A binder for this site has to cover exposed leucine, valine and aromatic side chains on a mostly helical surface while also accommodating the charged and polar groups around them. The target is a LAGLIDADG homing endonuclease domain-containing protein from Companilactobacillus, and the binder is a 64-residue minibinder with two helices joined by a long loop. All structures here are predicted, and the verdicts on binding are computed from them, not measured.

Target sequence: MELQDNYTRLYRWIKQRHHLVKNKLPPTIGVLDSDGYDDPIRFLDLSPLEQVVLVTWVLNTLAPSKGINYADDSYSLKHYFSDSGCGFYIMNGMFKGAMLVTGFKVADKQSKNWCFNIKPSSTTNLYRTKANIIDKKIKY

Starting binder: LKLTPDELKEESRRLAAVFKKHEPFLDEKERKGHGPPDDLPPPEMRAYARDVHNVFLDVLSRRR

Backbone model:
Amino acid sequence: MELQDNYTRLYRWIKQRHHLVKNKLPPTIGVLDSDGYDDPIRFLDLSPLEQVVLVTWVLNTLAPSKGINYADDSYSLKHYFSDSGCGFYIMNGMFKGAMLVTGFKVADKQSKNWCFNIKPSSTTNLYRTKANIIDKKIKY
Amino acid sequence: LKLTPDELKEESRRLAAVFKKHEPFLDEKERKGHGPPDDLPPPEMRAYARDVHNVFLDVLSRRR
């Protein structure tokens, strides 16, 4: 594992927040059946590089809001990440952990999939961009 | 996630430039420390993260 000075400050910031994914969470329905797939502590299974890529995607792609966005949950958002140009496969829990590390608020930590305080335009813009790219390729 | 040698070289070069751009802010924050680490990062940290993300996006999107 190689950490370079060019992003090690961001990884140090992430490491200072690792305790946020280690907090004991209330029981959720289906946690036992998921082999920890939905557990935010799974974020720590990502390599330092993978943690930085995911966190920078979150910070650059999702804008915070005052209210909870119920239109998208952690499961749908992780797929937006996985389908992005810098994305890769992650577990639902890994995405939930990234949202805790970045400081987003969670609607209900007892739910299997989490909703966050994300501006609706953040995910709508991702959806529109993907659709517009497909439409424009077809038209052009 | 594993970078190829060519991706590593390109990433390293571009991220070094990004780090140099943000170095004065990053060095000041490192010396002063950070408050309780549960808040969203300040705008300057988000700007650094944005530039880093754009490098990863450019380098890794070529695989798709």
């Amino acid at each position: 594992m190689e950490l370079q000075d060019n992003y090690t400050r961001l990884y140090r910031w992430i490491k200072q927040r690792h305790h946020l994914v280690k907090n004991k969470l209330p029981p959720t329905i289906g946690v036992l059946d998921s082999d920890g797939y939905d557990d935010p502590i799974r974020f720590l299974d990502l390599s330092p590089l993978e943690q930085v890529v995911l966190v920078t995607w979150v910070l650059n792609t999702l804008a915070p809001s005052k209210g909870i966005n119920y239109a998208d949950d952690s499961y749908s958002l992780k797929h937006y990440f996985s389908d992005s140009g810098c994305g890769f496969y992650i577990m639902n829990g890994m995405f939930k952990g990234a949202m805790l590390v970045t400081g987003f608020k969670v609607a209900d930590k007892q739910s299997k999939n989490w909703c966050f305080n994300i501006k609706p335009s953040s995910t709508t813009n991702l959806y529109r961009t993907k659709a517009n790219i497909i439409d424009k390729k077809i038209k052009y | 996630l594993k970078l190829t040698p060519d991706e590593l070289k390109e990433e390293s070069r571009r991220l070094a430039a990004v780090f140099k751009k943000h170095e004065p802010f990053l060095d000041e924050k490192e010396r002063k420390g950070h408050g309780p680490p549960d808040d969203l990062p300040p705008p300057e940290m988000r700007a650094y993260a944005r530039d880093v993300h754009n490098v990863f996006l450019d380098v890794l999107s070529r695989r798709r």

At the start, the binder's first helix runs past target Asn6 and Arg9, its loop passes target Trp13 and Arg17, and its second helix lies along the target from Leu49 to Asn60. Each mutant is made from, and ranked against, the best variant so far, called the working design.

## Mutant 1: R64K

The binder's last residue, Arg64, has no lasting contact with the target. Lysine leaves predicted binding about the same and is not kept. It hydrogen-bonds to the backbone of target Ser84, but a bond at a presumably mobile chain end may be worth little.

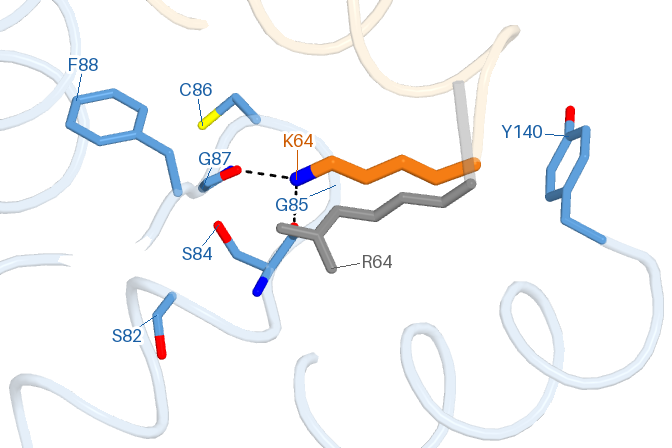
R64K, with the old side chain in gray, the new one in orange, and target residues including Ser82 and Ser84 in blue. Here and below, any dashes link polar atoms that lie close in one sampled model; the text goes by what most predictions agree on, which may be fewer bonds.

## Mutant 2: D39G

Asp39, in the binder's loop, hydrogen-bonds through its backbone to target Arg17. Glycine gives a predicted gain and enters the working design. The same bond persists, so the contacts do not explain the result; glycine may let the loop turn with less strain.

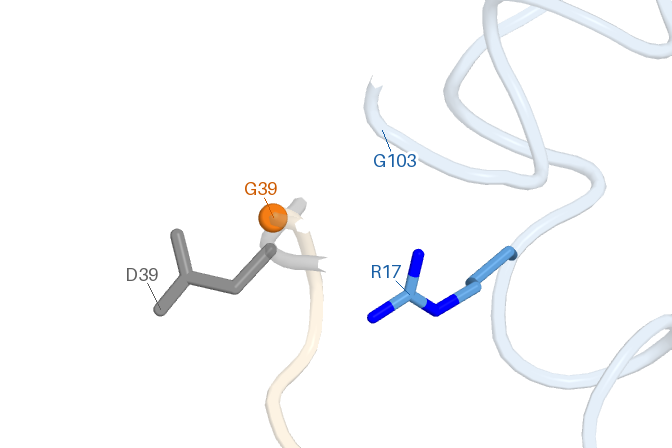
D39G with target Arg17 and Gly103.

## Mutant 3: P41I

Further along the binder's loop, Pro41 rests against target Trp13 and Leu59. Isoleucine brings a large predicted loss and is dropped. It touches only Leu59, and the binder shifts, losing its contacts from Gly39, Leu40 and Ala49 to target Arg17, Phe104 and Leu10, respectively. The proline ring probably holds the loop in shape.

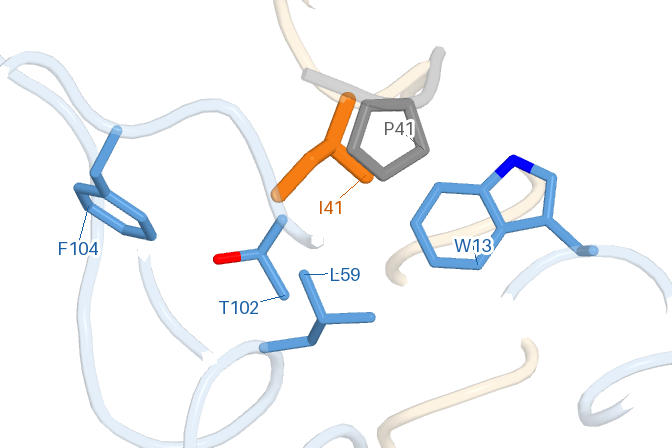
P41I among target Trp13, Leu59, Thr102 and Phe104.

## Mutant 4: P41E

Glutamate now replaces the same proline beside target Trp13 and Leu59. The predicted loss is again large, so Pro41 stays. Glu41 retains only Trp13, and the same neighboring contacts disappear, despite new hydrogen bonds from binder Arg46 to the backbone of target Leu59 and Leu62. Similar damage from such different side chains suggests that proline's geometry matters.

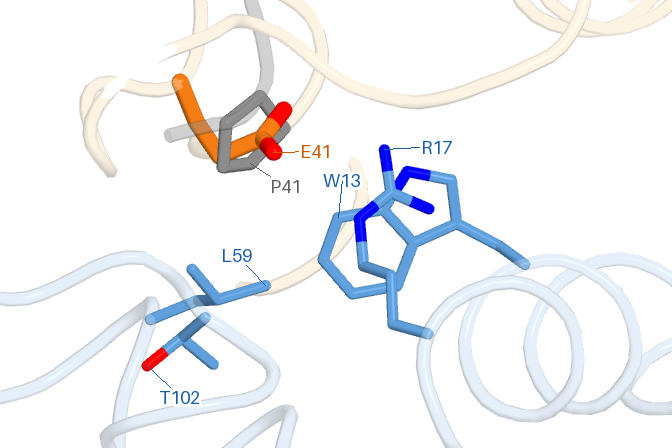
P41E with target Trp13, Arg17 and Leu59.

## Mutant 5: H53K and L60V

On the binder's second helix, His53 lies against target Thr56, Trp57 and Asn60, hydrogen-bonding to the last, while binder Leu60 touches target Cys86. Together the edits cause a large predicted loss and are discarded. The binder can no longer be placed reliably, so the new contacts are unknown, and neither edit can be blamed alone.

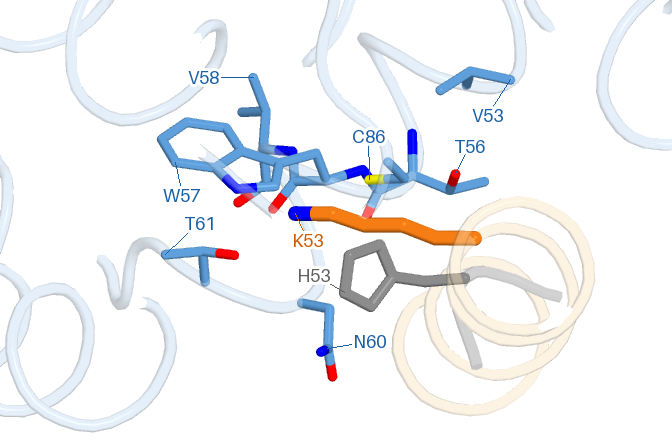
H53K laid onto the earlier design's pose, near target Thr56, Trp57 and Asn60.

## Mutant 6: K29Y

Lys29, on the binder's first helix, has no consistent partner on the target. Tyrosine produces a predicted gain and is carried forward. It lies against target Trp13 and hydrogen-bonds to it, while binder Glu30 gains a salt bridge to target Arg9 and binder Ala49 leaves target Leu10. Tyrosine probably suits the indole by offering both a flat ring and a polar group.

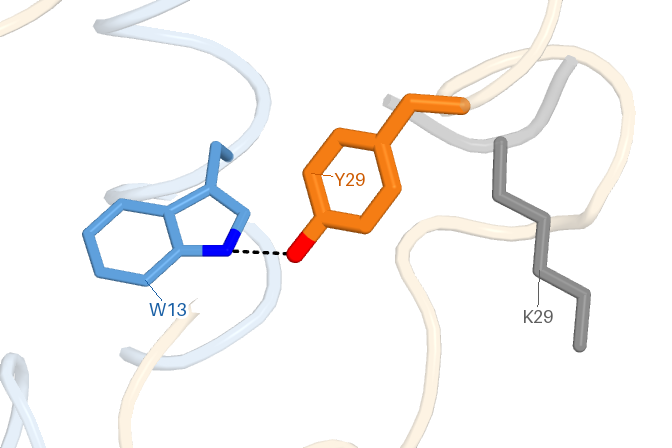
K29Y beside target Trp13.

## Mutant 7: R14M

Binder Arg14, on the same helix, makes no steady contact either. Predicted binding is essentially unchanged with methionine, and arginine stays. Methionine also finds no partner, which suggests that the position lies outside the interface.

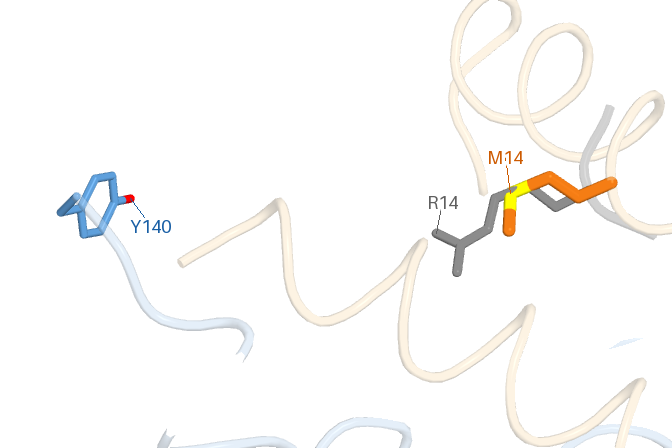
R14M with target Tyr140.

## Mutant 8: E11Y

Glu11, on the binder's first helix, only grazes target Tyr7 and Leu49. Tyrosine makes no appreciable difference to the prediction and is not adopted. Its ring settles on nothing, so trading the charge for aromatic bulk apparently offers little.

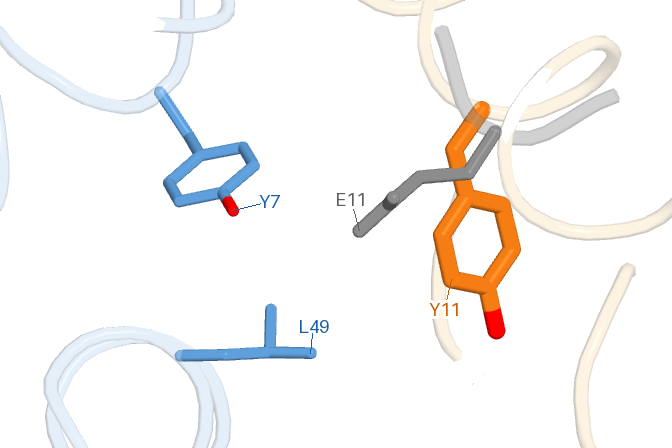
E11Y near target Tyr7 and Leu49.

## Mutant 9: F56I

Phe56, on the binder's second helix, covers target Leu49, Val52 and Val53. The result is a predicted loss, and phenylalanine remains. Ile56 touches target Val53 and Tyr7, and binder Glu11 and Val52 also reach that tyrosine, while binder Leu1 loses its packing against target Glu50. The smaller, branched side chain probably fills this hydrophobic patch less well.

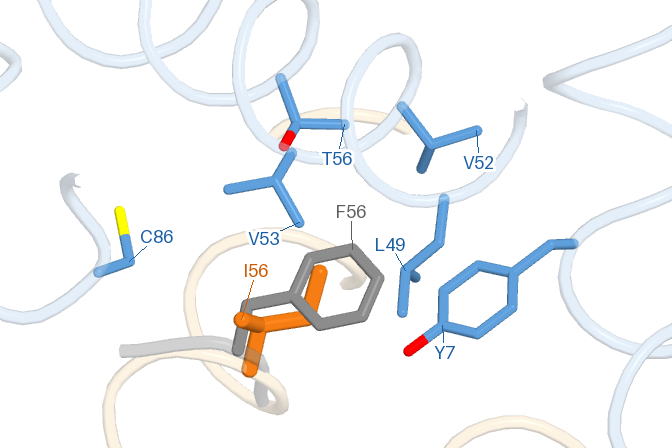
F56I among target Tyr7, Leu49, Val52 and Val53.

## Mutant 10: H53Y

Binder His53, which contacts target Thr56, Trp57 and Asn60, now changes alone. The prediction is about level, so histidine stays. Tyrosine keeps that packing, extends to target Cys86 and Asp135, and hydrogen-bonds to Asp135 instead of Asn60. Either ring seems able to cover this surface.

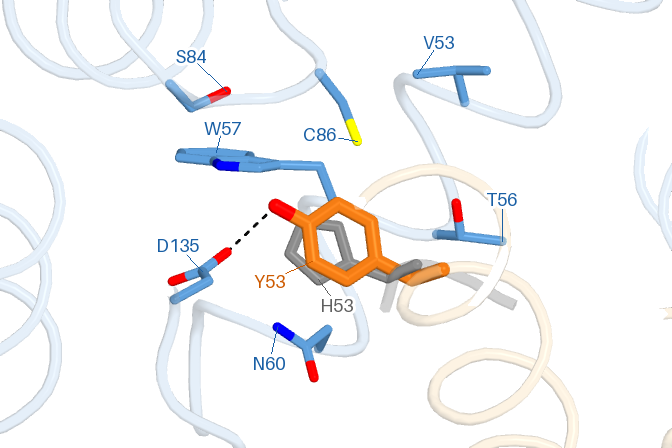
H53Y with target Thr56, Trp57, Asn60, Cys86 and Asp135.

## Mutant 11: P41S and Y48H

Binder Pro41 sits against target Trp13 and Leu59, and Tyr48, on the binder's second helix, hydrogen-bonds to the backbone of target Asn6. A large predicted loss rules out the pair. No dependable bound arrangement emerges. Removing proline could be enough, given the earlier replacements, but the share due to Y48H is unknown.

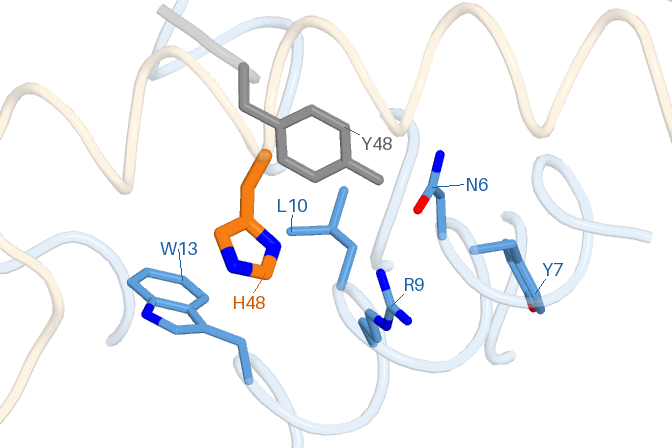
Y48H near target Asn6, Leu10 and Trp13.

## Mutant 12: L26K

Leu26, on the binder's first helix, makes a backbone hydrogen bond to target Arg9. Lysine incurs a large predicted loss and is rejected. It only brushes Arg9, binder Tyr29 lets go of target Trp13, and binder Ser12 loses its backbone bond to target Asn6. A positive charge beside the arginine plausibly unsettles this helix's fit.

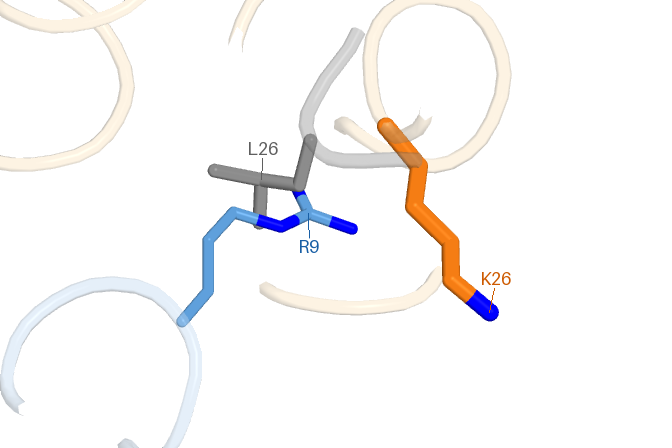
L26K beside target Arg9.

## Mutant 13: E11I

Binder Glu11, still in marginal contact with target Tyr7 and Leu49, becomes isoleucine. This is a large predicted gain, and the edit joins the working design. Ile11 itself just skims target Leu3, but binder Leu8 now packs there, and the backbone of binder Asp38 bonds to target Arg17; binder Phe56 leaves target Val52. Since tyrosine was neutral, removing the charge seems insufficient, and a compact aliphatic group may seat the helix better.

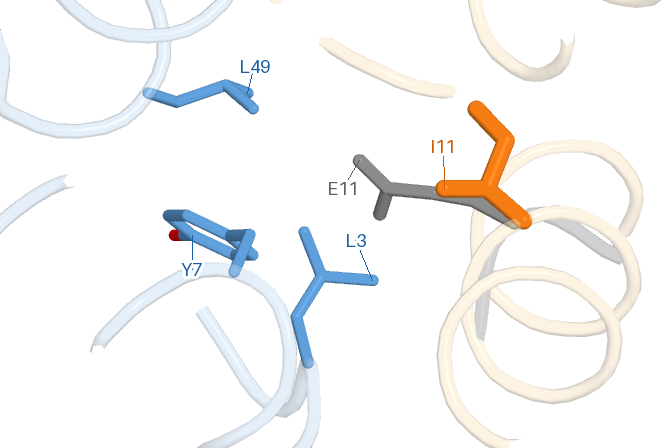
E11I with target Leu3, Tyr7 and Leu49.

## Mutant 14: H34G

His34, in the binder's loop, leans on target Arg12, Trp13 and Gln16. Predicted binding hardly moves, and the edit is left behind. Glycine has only glancing contact with Trp13 and Gln16, so the histidine's packing may add little or be offset by a freer backbone.

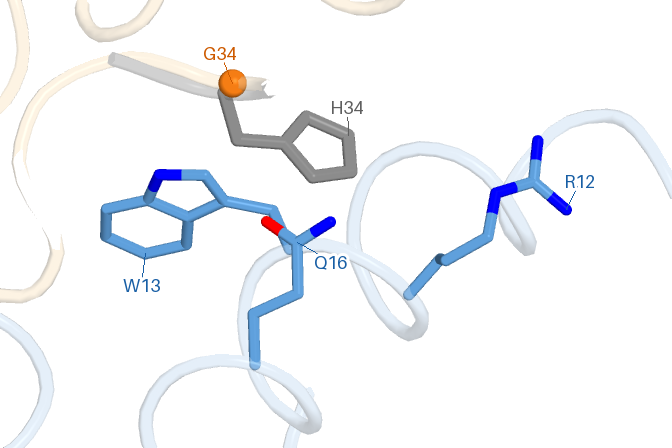
H34G alongside target Arg12, Trp13 and Gln16.

## Mutant 15: L8A and F19N

On the binder's first helix, Leu8 contacts target Leu3 and Phe19 contacts target Arg9. The pair yields a predicted gain, and both are kept. Ala8 scarcely reaches Leu3, but Asn19 hydrogen-bonds to the backbone of target Asn6. Binder Ser12 adds a bond to Asn6, and binder Leu26 settles against Arg9. Meanwhile, binder Glu30, Tyr48 and Arg64 lose polar links to target Arg12, Asn6 and Ser82, respectively. The rearranged bonding around Asn6 may be responsible, though neither edit is tested alone.

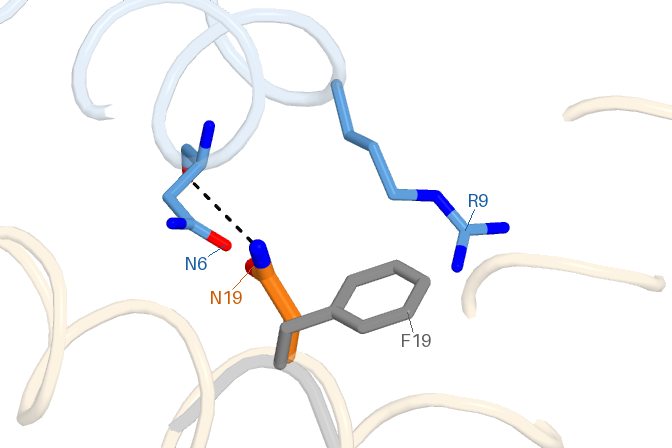
F19N with target Asn6 and Arg9.

## Mutant 16: L1H

The binder's first residue, Leu1, touches target Leu49, Glu50 and Phe88 and bonds through its backbone to Glu50. Histidine is neutral in the prediction, so leucine stays. It preserves the backbone bond and the Phe88 contact and adds a side-chain bond to Glu50, perhaps an even trade for the lost packing.

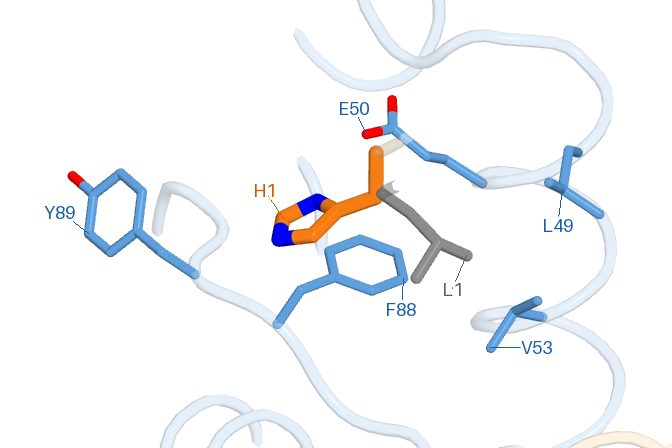
L1H near target Leu49, Glu50 and Phe88.

## Mutant 17: P37T and A49Y

In the binder's loop, Pro37 lightly touches target Gln16, Arg17, His19 and Leu20; on its second helix, Ala49 sits against target Thr56 and Leu59. A predicted loss follows, and neither edit is kept. Thr37 contacts Gln16 and hydrogen-bonds to His19. Tyr49 meets target Leu59 and Asn60, bonding through its backbone to Asn60, while binder His53 loses its own bond there. Crowding by tyrosine is plausible, but so is a loosened loop.

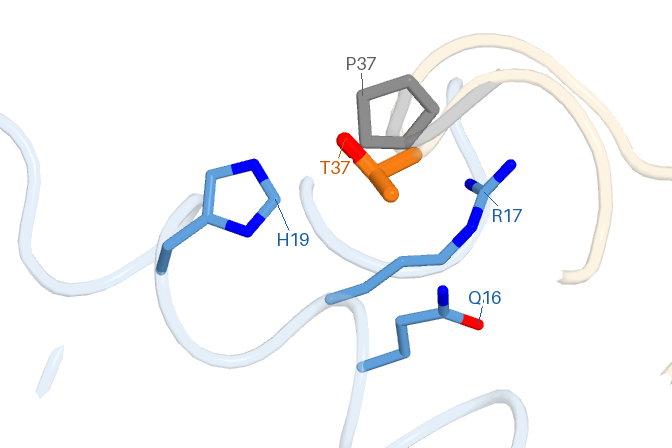
P37T with target Gln16, Arg17 and His19.

## Mutant 18: L57S

Leu57, on the binder's second helix, rests on target Gly85 and Cys86. With serine the prediction holds steady, and the working design is unchanged. Ser57 hardly reaches Cys86, suggesting that this peripheral packing is dispensable.

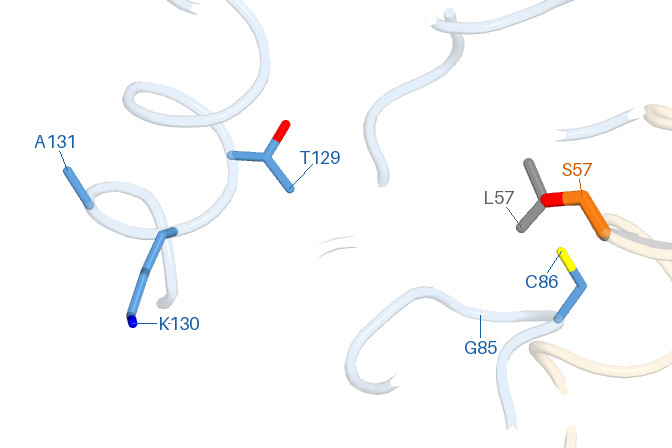
L57S beside target Gly85 and Cys86.

## Mutant 19: L26K and A49S

Binder Leu26 now lies against target Arg9, and binder Ala49 against target Thr56 and Leu59. The combination suffers a large predicted loss and is set aside. Ser49 hydrogen-bonds to target Asn60, while Lys26 touches Arg9, bringing like charges together. Repulsion fits the result for L26K alone; the serine's effect cannot be separated.

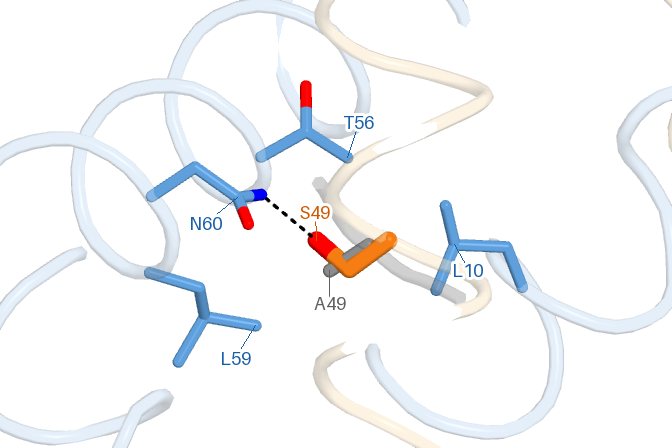
A49S among target Leu10, Thr56, Leu59 and Asn60.

## The best design

The best of the series is mutant 15, which carries L8A, E11I, F19N, K29Y and D39G. It shows a large predicted gain over the start, with a confidently modelled interface.

Final binder: LKLTPDEAKEISRRLAAVNKKHEPFLDEYERKGHGPPDGLPPPEMRAYARDVHNVFLDVLSRRR

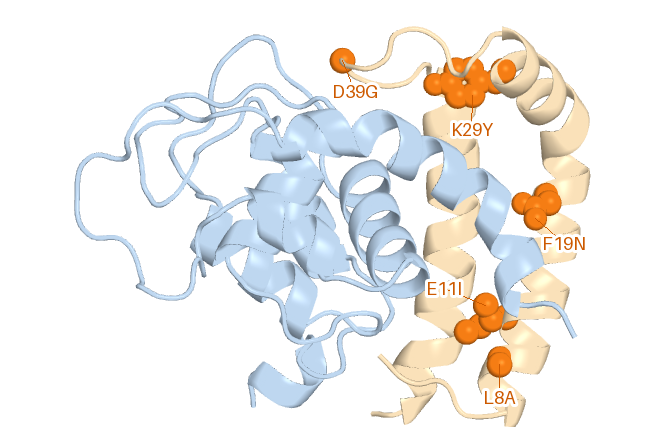
The final complex, with the target in pale blue, the binder in pale orange, and side chains that differ from the start as orange spheres.

## What this target wants

On the binder's first helix, the predictions favor a compact hydrophobic residue at position 11 near target Leu3, and tyrosine at 29 against target Trp13. Target Arg9 is met by binder Leu26 and the acidic Asp27 and Glu30. Binder Ser12 and Asn19 supply hydrogen bonds to target Asn6, although Asn19 is supported only together with Ala8.

In the binder's loop, they favor glycine at 39 and proline at 41, with the backbone bonding to target Arg17 and the proline against target Trp13 and Leu59. On the second helix, they favor phenylalanine at 56 over target Leu49 and Val53, and accept histidine or tyrosine at 53 over target Thr56, Trp57 and Asn60. Keeping binder Ala49 is prudent, though that evidence comes only from paired edits.

The changes to avoid, by these predictions, are replacing binder Pro41, putting a positive charge at 26 beside target Arg9, and exchanging the ring at 56 for a smaller branched side chain. Binder positions 1, 14, 34, 57 and 64 tolerate the edits tried, and an added hydrogen bond does not by itself ensure a predicted gain.